Client: Which surface does my nanobody cover? The target is a SLAP domain-containing protein from Bacilli.

Target sequence: MTQTLQFEAAWDKTIANKDREKIKQEFIRVKENLSKEEKIQFTTLGHAINHKGELLVTVLVHNTSNSDFTFHHDTIQYHANGELIAGHIFTIPRLVIEKETSIPWTFIFPKQQILKKEIPSNGVILINKTSISGGFPSSTTDR

Starting nanobody: EVQLVESGGGLVQAGGSLRLSCVASGIGARLKLMAWYRQPPGNERDWVATIYAAQKVYADSVKGRFTVSRDNAKNTLYLQMNSLEPEDTATYYCWDTLRKIWGQGTLVTVSS

Here is the predicted structure of the unmutated complex.
Amino acid sequence: MTQTLQFEAAWDKTIANKDREKIKQEFIRVKENLSKEEKIQFTTLGHAINHKGELLVTVLVHNTSNSDFTFHHDTIQYHANGELIAGHIFTIPRLVIEKETSIPWTFIFPKQQILKKEIPSNGVILINKTSISGGFPSSTTDR
Amino acid sequence: EVQLVESGGGLVQAGGSLRLSCVASGIGARLKLMAWYRQPPGNERDWVATIYAAQKVYADSVKGRFTVSRDNAKNTLYLQMNSLEPEDTATYYCWDTLRKIWGQGTLVTVSS
């Protein structure tokens, strides 16, 4: 079974050809060395701060399992220079990541979830699965 | 309780190599988000490298010279240090980021 690269429909319509090629090259570089013990794992492609002060972290999301995946109450953390930079609980029903498929995505961390003023470039994304929200607010956006 | 124990430090001449190990032990001692730090004499601890799943990231000062890796079957984190410089002299610590546990440290001395 071979890991494949796909683009979510809106991404596919808007991404510049140069950026598409860079993502393809990064996928080829990493696909043979993905963890065999993690079903959902990440390759960080970059980060930015937008005009609202939100932290944008762009990744390849790798579903290396044999079932489809969708983010539902998943805690996503961005760590850089050995420190927790930001965390947030994500539910993204429009993003379905098919089995054995990698897809680029940008996580947007609200300004209040950013724990450091300066954001280092050397970061990793991790996912914690829990049925109970822990450590990060998930309900503050309900209103 | 999970415990982390570093080993492999010692005295080495500049240009040399060392491989550090960090063994995790205890009930539930599975490696997840792990890092290496170092504390030069008289200074604060500085981040060196982080490993999570297949992702590895390095401080600029060690890129190309140091490689972090792990063996999950042995619950062991490694740091391969090549082309060592006197500025690499420090006590090296492994760090379990999620559990917030430090190892005891292993001293690396690089002589000129």
């Amino acid at each position: 079974m071979t890991q494949t690269l796909q683009f979510e429909a809106a991404w596919d319509k808007t991404i510049a050809n140069k950026d598409r090629e860079k993502i393809k090259q990064e996928f080829i570089r990493v696909k043979e060395n993905l963890s065999k013990e993690e079903k959902i794992q990440f390759t960080t492609l970059g980060h930015a701060i937008n005009h609202k002060g939100e932290l944008l972290v762009t990744v390849l999301v790798h579903n290396t399992s044999n079932s489809d995946f969708t983010f539902h109450h998943d805690t996503i953390q961005y760590h850089a220079n050995g420190e927790l930079i930001a965390g947030h609980i994500f539910t993204i029903p429009r993003l379905v990541i098919e089995k054995e498929t990698s897809i680029p995505w940008t996580f947007i961390f609200p300004k209040q979830q950013i724990l450091k003023k300066e954001i280092p470039s050397n970061g990793v994304i991790l996912i914690n699965k829990t049925s109970i929200s822990g450590g990060f607010p998930s309900s503050t956006t309900d209103r | 309780e999970v415990q982390l124990v570093e080993s492999g430090g010692g005295l080495v001449q500049a240009g040399g190599s060392l491989r550090l190990s960090c063994v995790a032990s205890g009930i539930g001692a599975r490696l997840k988000l792990m890092a290496w730090y170092r504390q030069p004499p008289g200074n604060e601890r500085d981040w060196v490298a982080t490993i999570y799943a297949a992702q590895k990231v390095y401080a600029d000062s060690v890129k190309g010279r140091f490689t972090v890796s792990r063996d999950n079957a042995k619950n062991t984190l490694y740091l391969q240090m090549n082309s060592l410089e006197p500025e690499d002299t420090a006590t090296y610590y492994c760090w379990d980021t999620l559990r917030k546990i430090w190892g005891q440290g292993t001293l690396v001395t690089v002589s000129s």

Consultant: It covers strand residues of the target, including Phe42, His79 and the hydrophobic run from Val124 to Leu126, along with loop residues such as Leu34, Glu37, Gly82 and Asn122. Numbering is sequential along each chain, with no antibody scheme. Every structure and effect on binding here is computed, from a model's assessment of the interface, rather than measured. Each trial builds on the best design so far, the incumbent, and is compared with it.

Client: Can Leu33 to Ile, Tyr52 to Lys and Tyr58 to Asp together be regarded as beneficial?

Consultant: No, they are predicted to be highly detrimental. In the starting design, Leu33 in CDR1 rests on target His79 and Leu126. In CDR2, Tyr52 covers target Ile125 and Leu126, and Tyr58's backbone hydrogen-bonds to target Asn122. The variant has no reliable placement. Charges may suit this greasy surface poorly, but no substitution is isolated.

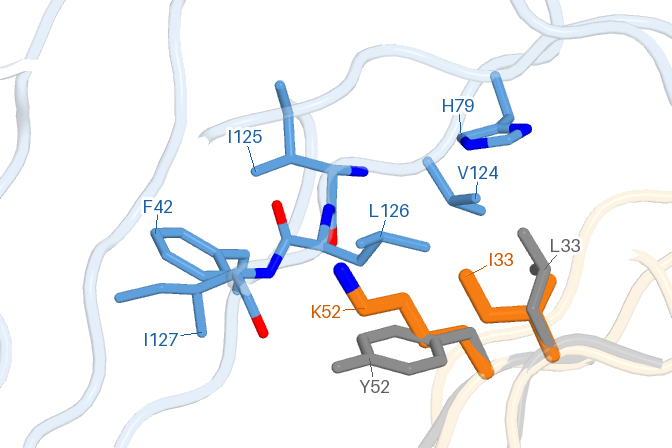
Tyr52 to Lys and Leu33 to Ile, overlaid on the earlier pose near His79, Ile125 and Leu126, with old side chains gray, new ones orange and target residues blue. These views use one predicted model apiece and draw its polar contacts as dashes; some don't hold up in repeat predictions, and the text doesn't count them.

Client: Can you tell me whether Lys32 to Asp improves or worsens binding?

Consultant: It improves predicted binding and joins the incumbent. Lys32 in CDR1 has no lasting contact, whereas Asp forms a salt bridge with target Lys129, so charge complementarity probably helps. The pose also shifts: Tyr52, Ala53 and Val57 reach target Lys129, Glu38 and Gly123 respectively, while Trp47 and Tyr58 let go of target Asn122.

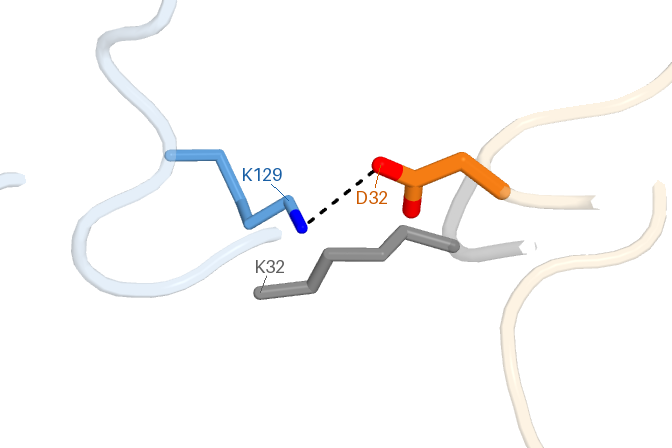
Lys32 to Asp beside target Lys129.

Client: Before I order Leu31 to Ile, Tyr58 to Phe and Thr97 to Tyr together, do they hurt binding?

Consultant: Yes, predicted binding suffers badly. Leu31 and Tyr58 have no stable contacts in the incumbent, and Thr97 in CDR3 only grazes target His79 and Gly82. The variant cannot be placed with confidence, and those sparse contacts don't explain why.

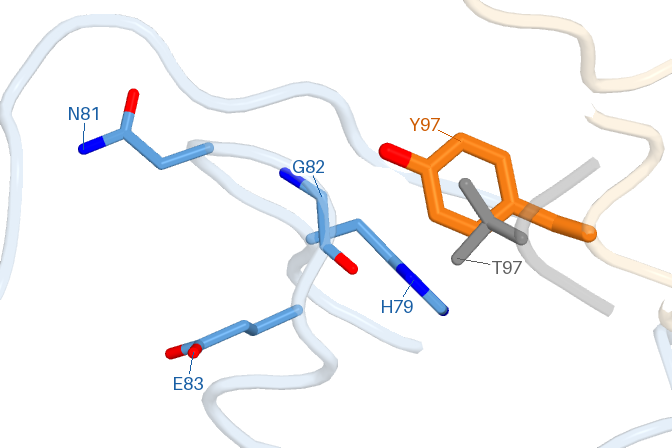
Thr97 to Tyr near target His79, Asn81 and Gly82.

Client: Is Thr97 to Tyr with Leu98 to Glu beneficial?

Consultant: No, the pair is computed to be severely detrimental. Leu98 in CDR3 lies against target Leu126 and Lys129. Glu puts a charge there while its neighbour grows much larger. No dependable pose emerges, and either substitution could be responsible.

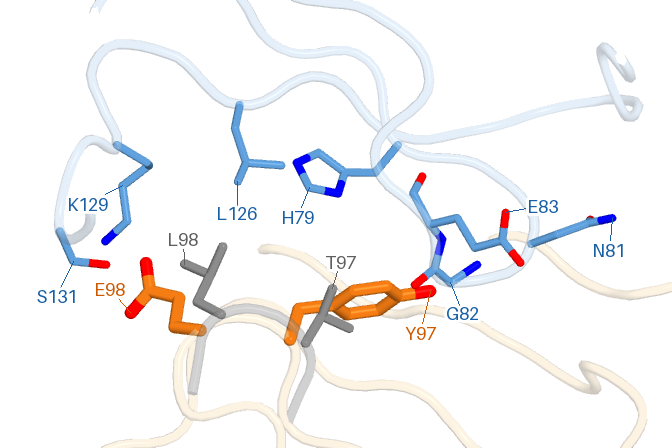
Leu98 to Glu and Thr97 to Tyr, overlaid on the earlier pose near target His79, Leu126 and Lys129.

Client: Do Leu33 to Val, Ala54 to Ser and Leu98 to Glu improve or worsen binding?

Consultant: They greatly worsen it in the prediction. Ala54 in CDR2 sits against target Leu34, and both leucines touch target Leu126. Altering both may leave too little holding that patch, though the pose is too uncertain to tell.

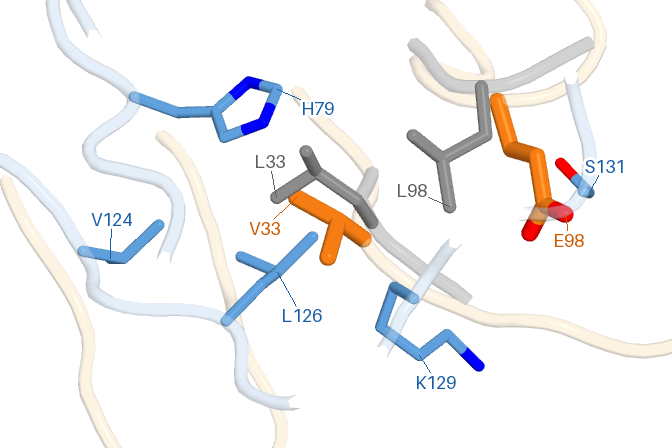
Leu98 to Glu and Leu33 to Val, overlaid on the earlier pose near target His79, Leu126 and Lys129.

Client: Does Leu98 to Glu hurt on its own?

Consultant: Yes, modelled binding suffers. Glu gains a salt bridge with target Lys129 and both touches and hydrogen-bonds to target Ser131. However, it gives up leucine's contact with target Leu126, and Tyr52 comes off target Lys129. In this incumbent, the lost packing seems to outweigh the polar gains.

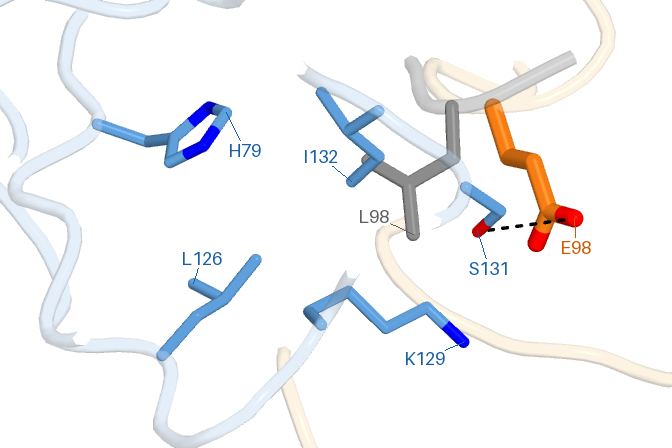
Leu98 to Glu among target Leu126, Lys129 and Ser131.

Client: Can Leu33 to Tyr be regarded as beneficial?

Consultant: No, it is expected to be very detrimental. Leucine fits against target His79 and Leu126, while the tyrosine variant finds no convincing pose. A rigid ring may be too bulky for that space.

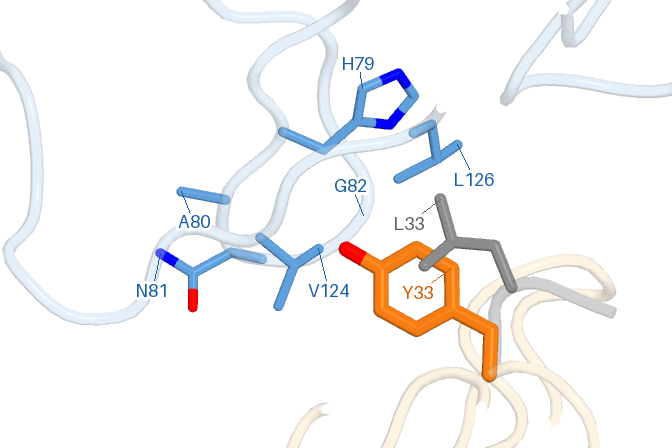
Leu33 to Tyr near target His79, Val124 and Leu126.

Client: Does Thr97 to Tyr alone improve or worsen binding?

Consultant: It worsens predicted binding sharply. Threonine's light touch on target His79 and Gly82 gives way to an unresolved placement. With its present neighbours, this position may lack room for a ring.

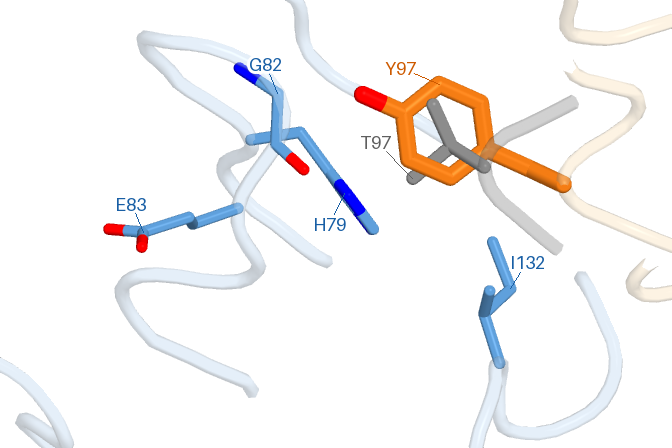
Thr97 to Tyr near target His79, Gly82 and Ile132.

Client: Before Leu33 to Phe with Ala54 to Ser goes on the order sheet, does it hurt?

Consultant: Yes, computed binding suffers heavily. The old contacts are Leu33 on target His79 and Leu126, and Ala54 on target Leu34; the new ones cannot be read reliably. A second ring at 33 faring poorly suggests crowding, although serine's share is unknown.

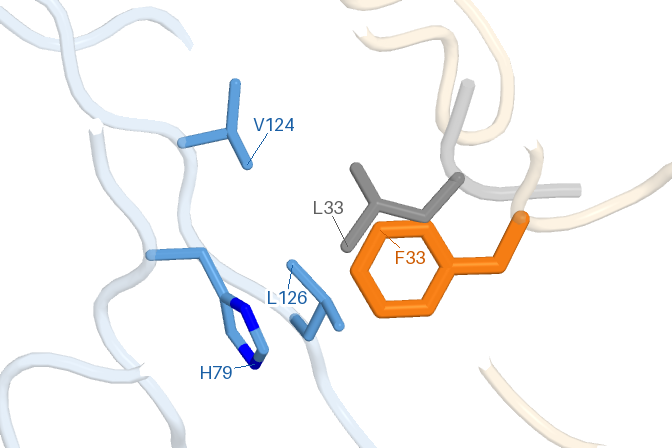
Leu33 to Phe near target His79, Val124 and Leu126.

Client: Is Asp32 to Trp beneficial?

Consultant: No, it is predicted to be strongly detrimental. Tryptophan cannot make aspartate's salt bridge with target Lys129, and no trustworthy pose remains. Since the original lysine also lacks that bridge yet has a pose, bulk probably adds to the cost.

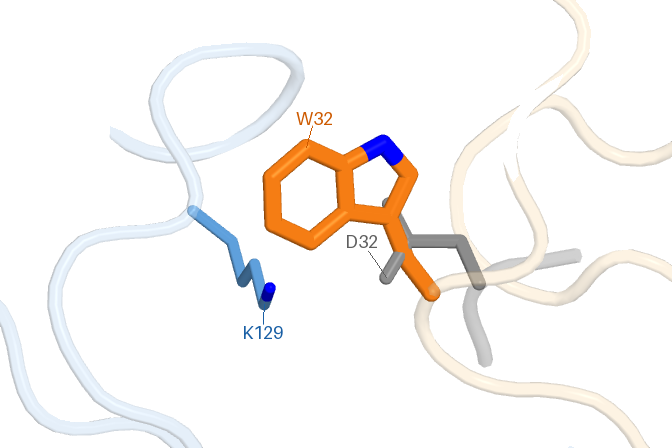
Asp32 to Trp beside target Lys129.

Client: Do Leu33 to Val, Ala54 to Ser and Thr97 to Tyr together improve or worsen binding?

Consultant: They improve it in the model, and all three enter the incumbent. Val33 keeps target Leu126 but leaves target His79, where Tyr97 now packs. Ser54 stays on target Leu34, and its hydroxyl allows a hydrogen bond to target Gln41. Trp47 and Tyr52 regain target Asn122 and Ile125 respectively, although Leu98 loses target Leu126 and Asp32 approaches the like-charged target Glu38. Tyr97 is harmful alone, so the smaller valine may make room for it, but the credit belongs to the combination.

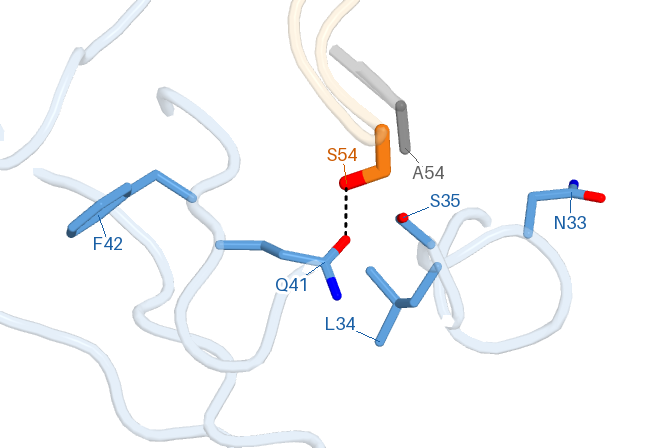
Ala54 to Ser near target Leu34 and Gln41.

Client: Before I order Ser54 to Asn with Gln55 to Asp, does that hurt?

Consultant: Yes, expected binding falls steeply, with no credible pose. Ser54 has its contacts with target Leu34 and Gln41. Gln55 lies across target Phe42, Val124 and Ile125, hydrogen-bonding to the last one's backbone. A shorter, charged aspartate may suit that site poorly, or asparagine may crowd position 54.

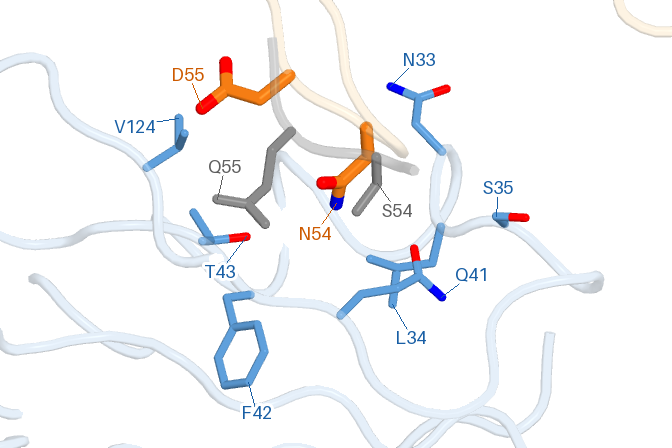
Gln55 to Asp and Ser54 to Asn near target Leu34, Gln41, Phe42 and Val124.

Client: Can Tyr97 to Asp be regarded as beneficial?

Consultant: No, it is modelled as highly detrimental. Tyrosine's ring rests on target His79, and with aspartate the placement becomes uncertain. A small acid probably cannot fill the space beside Val33, and burying its charge would be costly.

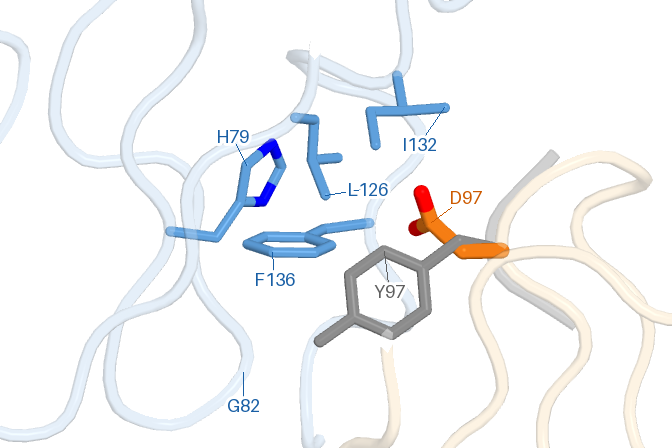
Tyr97 to Asp, overlaid on the earlier pose near target His79, Leu126 and Ile132.

Client: Do Ala53 to Pro, Ser54 to Pro and Tyr97 to Thr improve or worsen binding?

Consultant: They worsen the prediction greatly, leaving no dependable pose. In the incumbent these residues meet target Glu38, Leu34 with Gln41, and His79 respectively. Consecutive prolines may distort CDR2, and the substitutions also remove serine's hydroxyl and tyrosine's ring, so the causes are entangled.

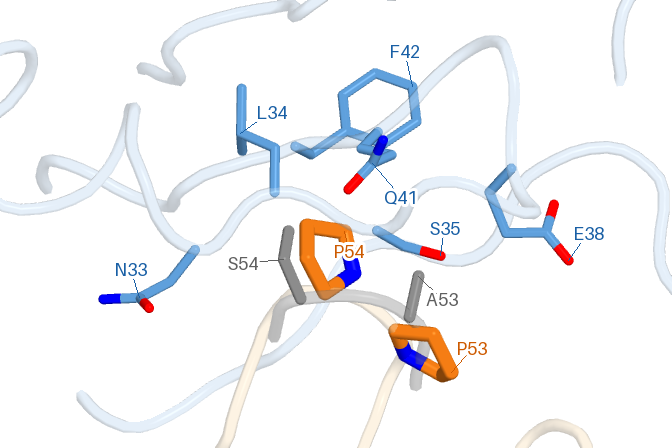
Ser54 to Pro and Ala53 to Pro, overlaid on the earlier pose near target Leu34, Glu38 and Gln41.

Client: Does Arg30 to Lys with Leu98 to Glu hurt?

Consultant: No, the pair is predicted to help, and both are carried forward. Arg30 in CDR1 only brushes target Glu37 and Glu38, and Lys makes no lasting contact. Glu98 trades leucine's contact with target Lys129 for packing and a hydrogen bond at target Ser131. Val33 reaches target Ile132, and Lys100 hydrogen-bonds to the backbone of target Ser131. Leu98 is already off target Leu126, so replacing it may now cost less, though neither substitution is isolated here.

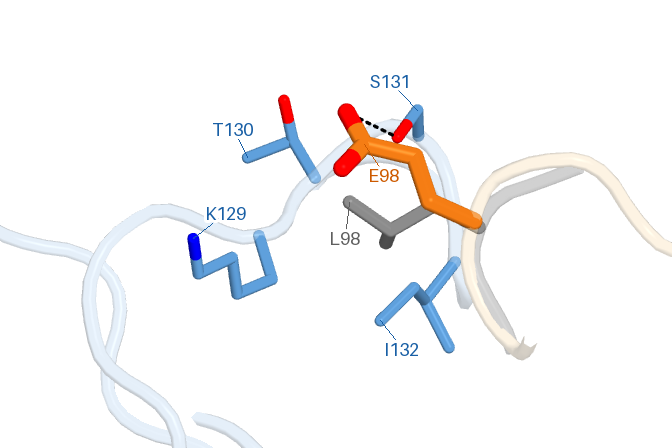
Leu98 to Glu near target Lys129, Ser131 and Ile132.

Client: Is Thr50 to Phe with Glu98 to Leu beneficial?

Consultant: No, it is computed to be very detrimental. Phe50 in CDR2 extends threonine's contact with target Val124 to Leu126, and Tyr97 gains target His79 and Gly82. But Leu98 abandons target Ser131 for Lys129, Val33 and Tyr52 lose target Ile132 and Ile125, and framework Tyr37 loses its hydrogen bond to the backbone of target Gly82. The new packing apparently doesn't cover those losses, whichever substitution causes them.

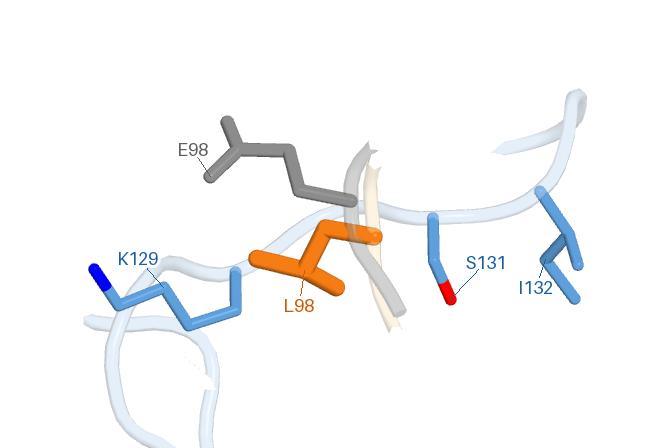
Glu98 to Leu near target Lys129, Ser131 and Ile132.

Client: Does Ala53 to Gly improve or worsen binding?

Consultant: It worsens predicted binding. Alanine sits against target Glu38, whereas glycine merely skims it and target Ser35. Tyr97 and Glu98 pick up target His79 and Lys129, but Val33 and Thr50 lose target Ile132 and Val124. Removing the methyl probably costs packing and loosens CDR2.

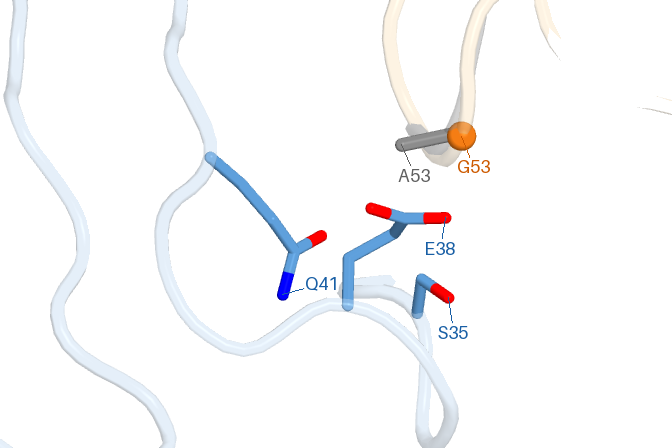
Ala53 to Gly near target Ser35, Glu38 and Gln41.

Client: Before I put Lys30 to Asn on the order sheet, does it hurt?

Consultant: No, it looks essentially neutral in the prediction. Neither side chain holds on to the target, which probably explains the indifference. The incumbent keeps Lys30.

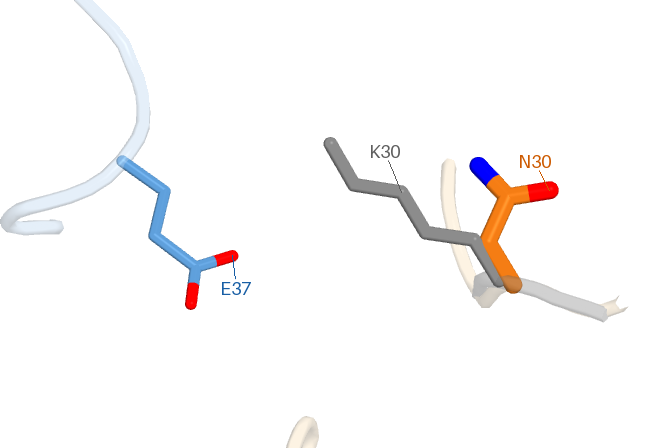
Lys30 to Asn near target Glu37.

Client: Which design comes out best, and what does this target want?

Consultant: The best carries Lys30, Asp32, Val33, Ser54, Tyr97 and Glu98. It has a confidently modelled interface and is predicted to bind far better than the start.

Final nanobody: EVQLVESGGGLVQAGGSLRLSCVASGIGAKLDVMAWYRQPPGNERDWVATIYASQKVYADSVKGRFTVSRDNAKNTLYLQMNSLEPEDTATYYCWDYERKIWGQGTLVTVSS

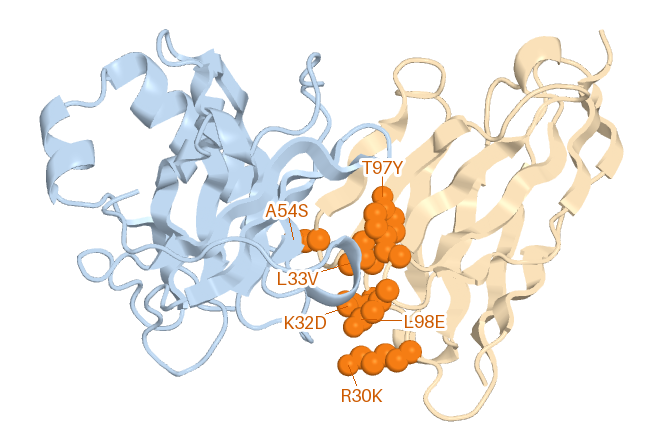
The final complex, with target pale blue, binder pale orange and side chains that differ from the start as orange spheres.

The predictions favor covering the target's Val124 to Leu126 strand with the binder's Val33, Thr50, Tyr52, Gln55 and Val57. Around that, they favor an acid at binder position 32 for target Lys129, alanine at 53 against target Glu38, and a small hydroxyl at 54 for target Gln41. Framework Tyr37, Trp47 and Asn72 hold target loop residues, while position 30 appears tolerant.

CDR3 preferences depend on context. Tyr97, which ends up against target Ile132, is favored alongside Val33 and Ser54. Glu98, bonded to target Ser131, is favored only with those three and Lys30 present.

The predictions argue against rings at 32 or 33, aspartate at 97 and glycine at 53. Less certainly, because these appear only in combinations, they disfavor phenylalanine at 50 and prolines or new charges in CDR2.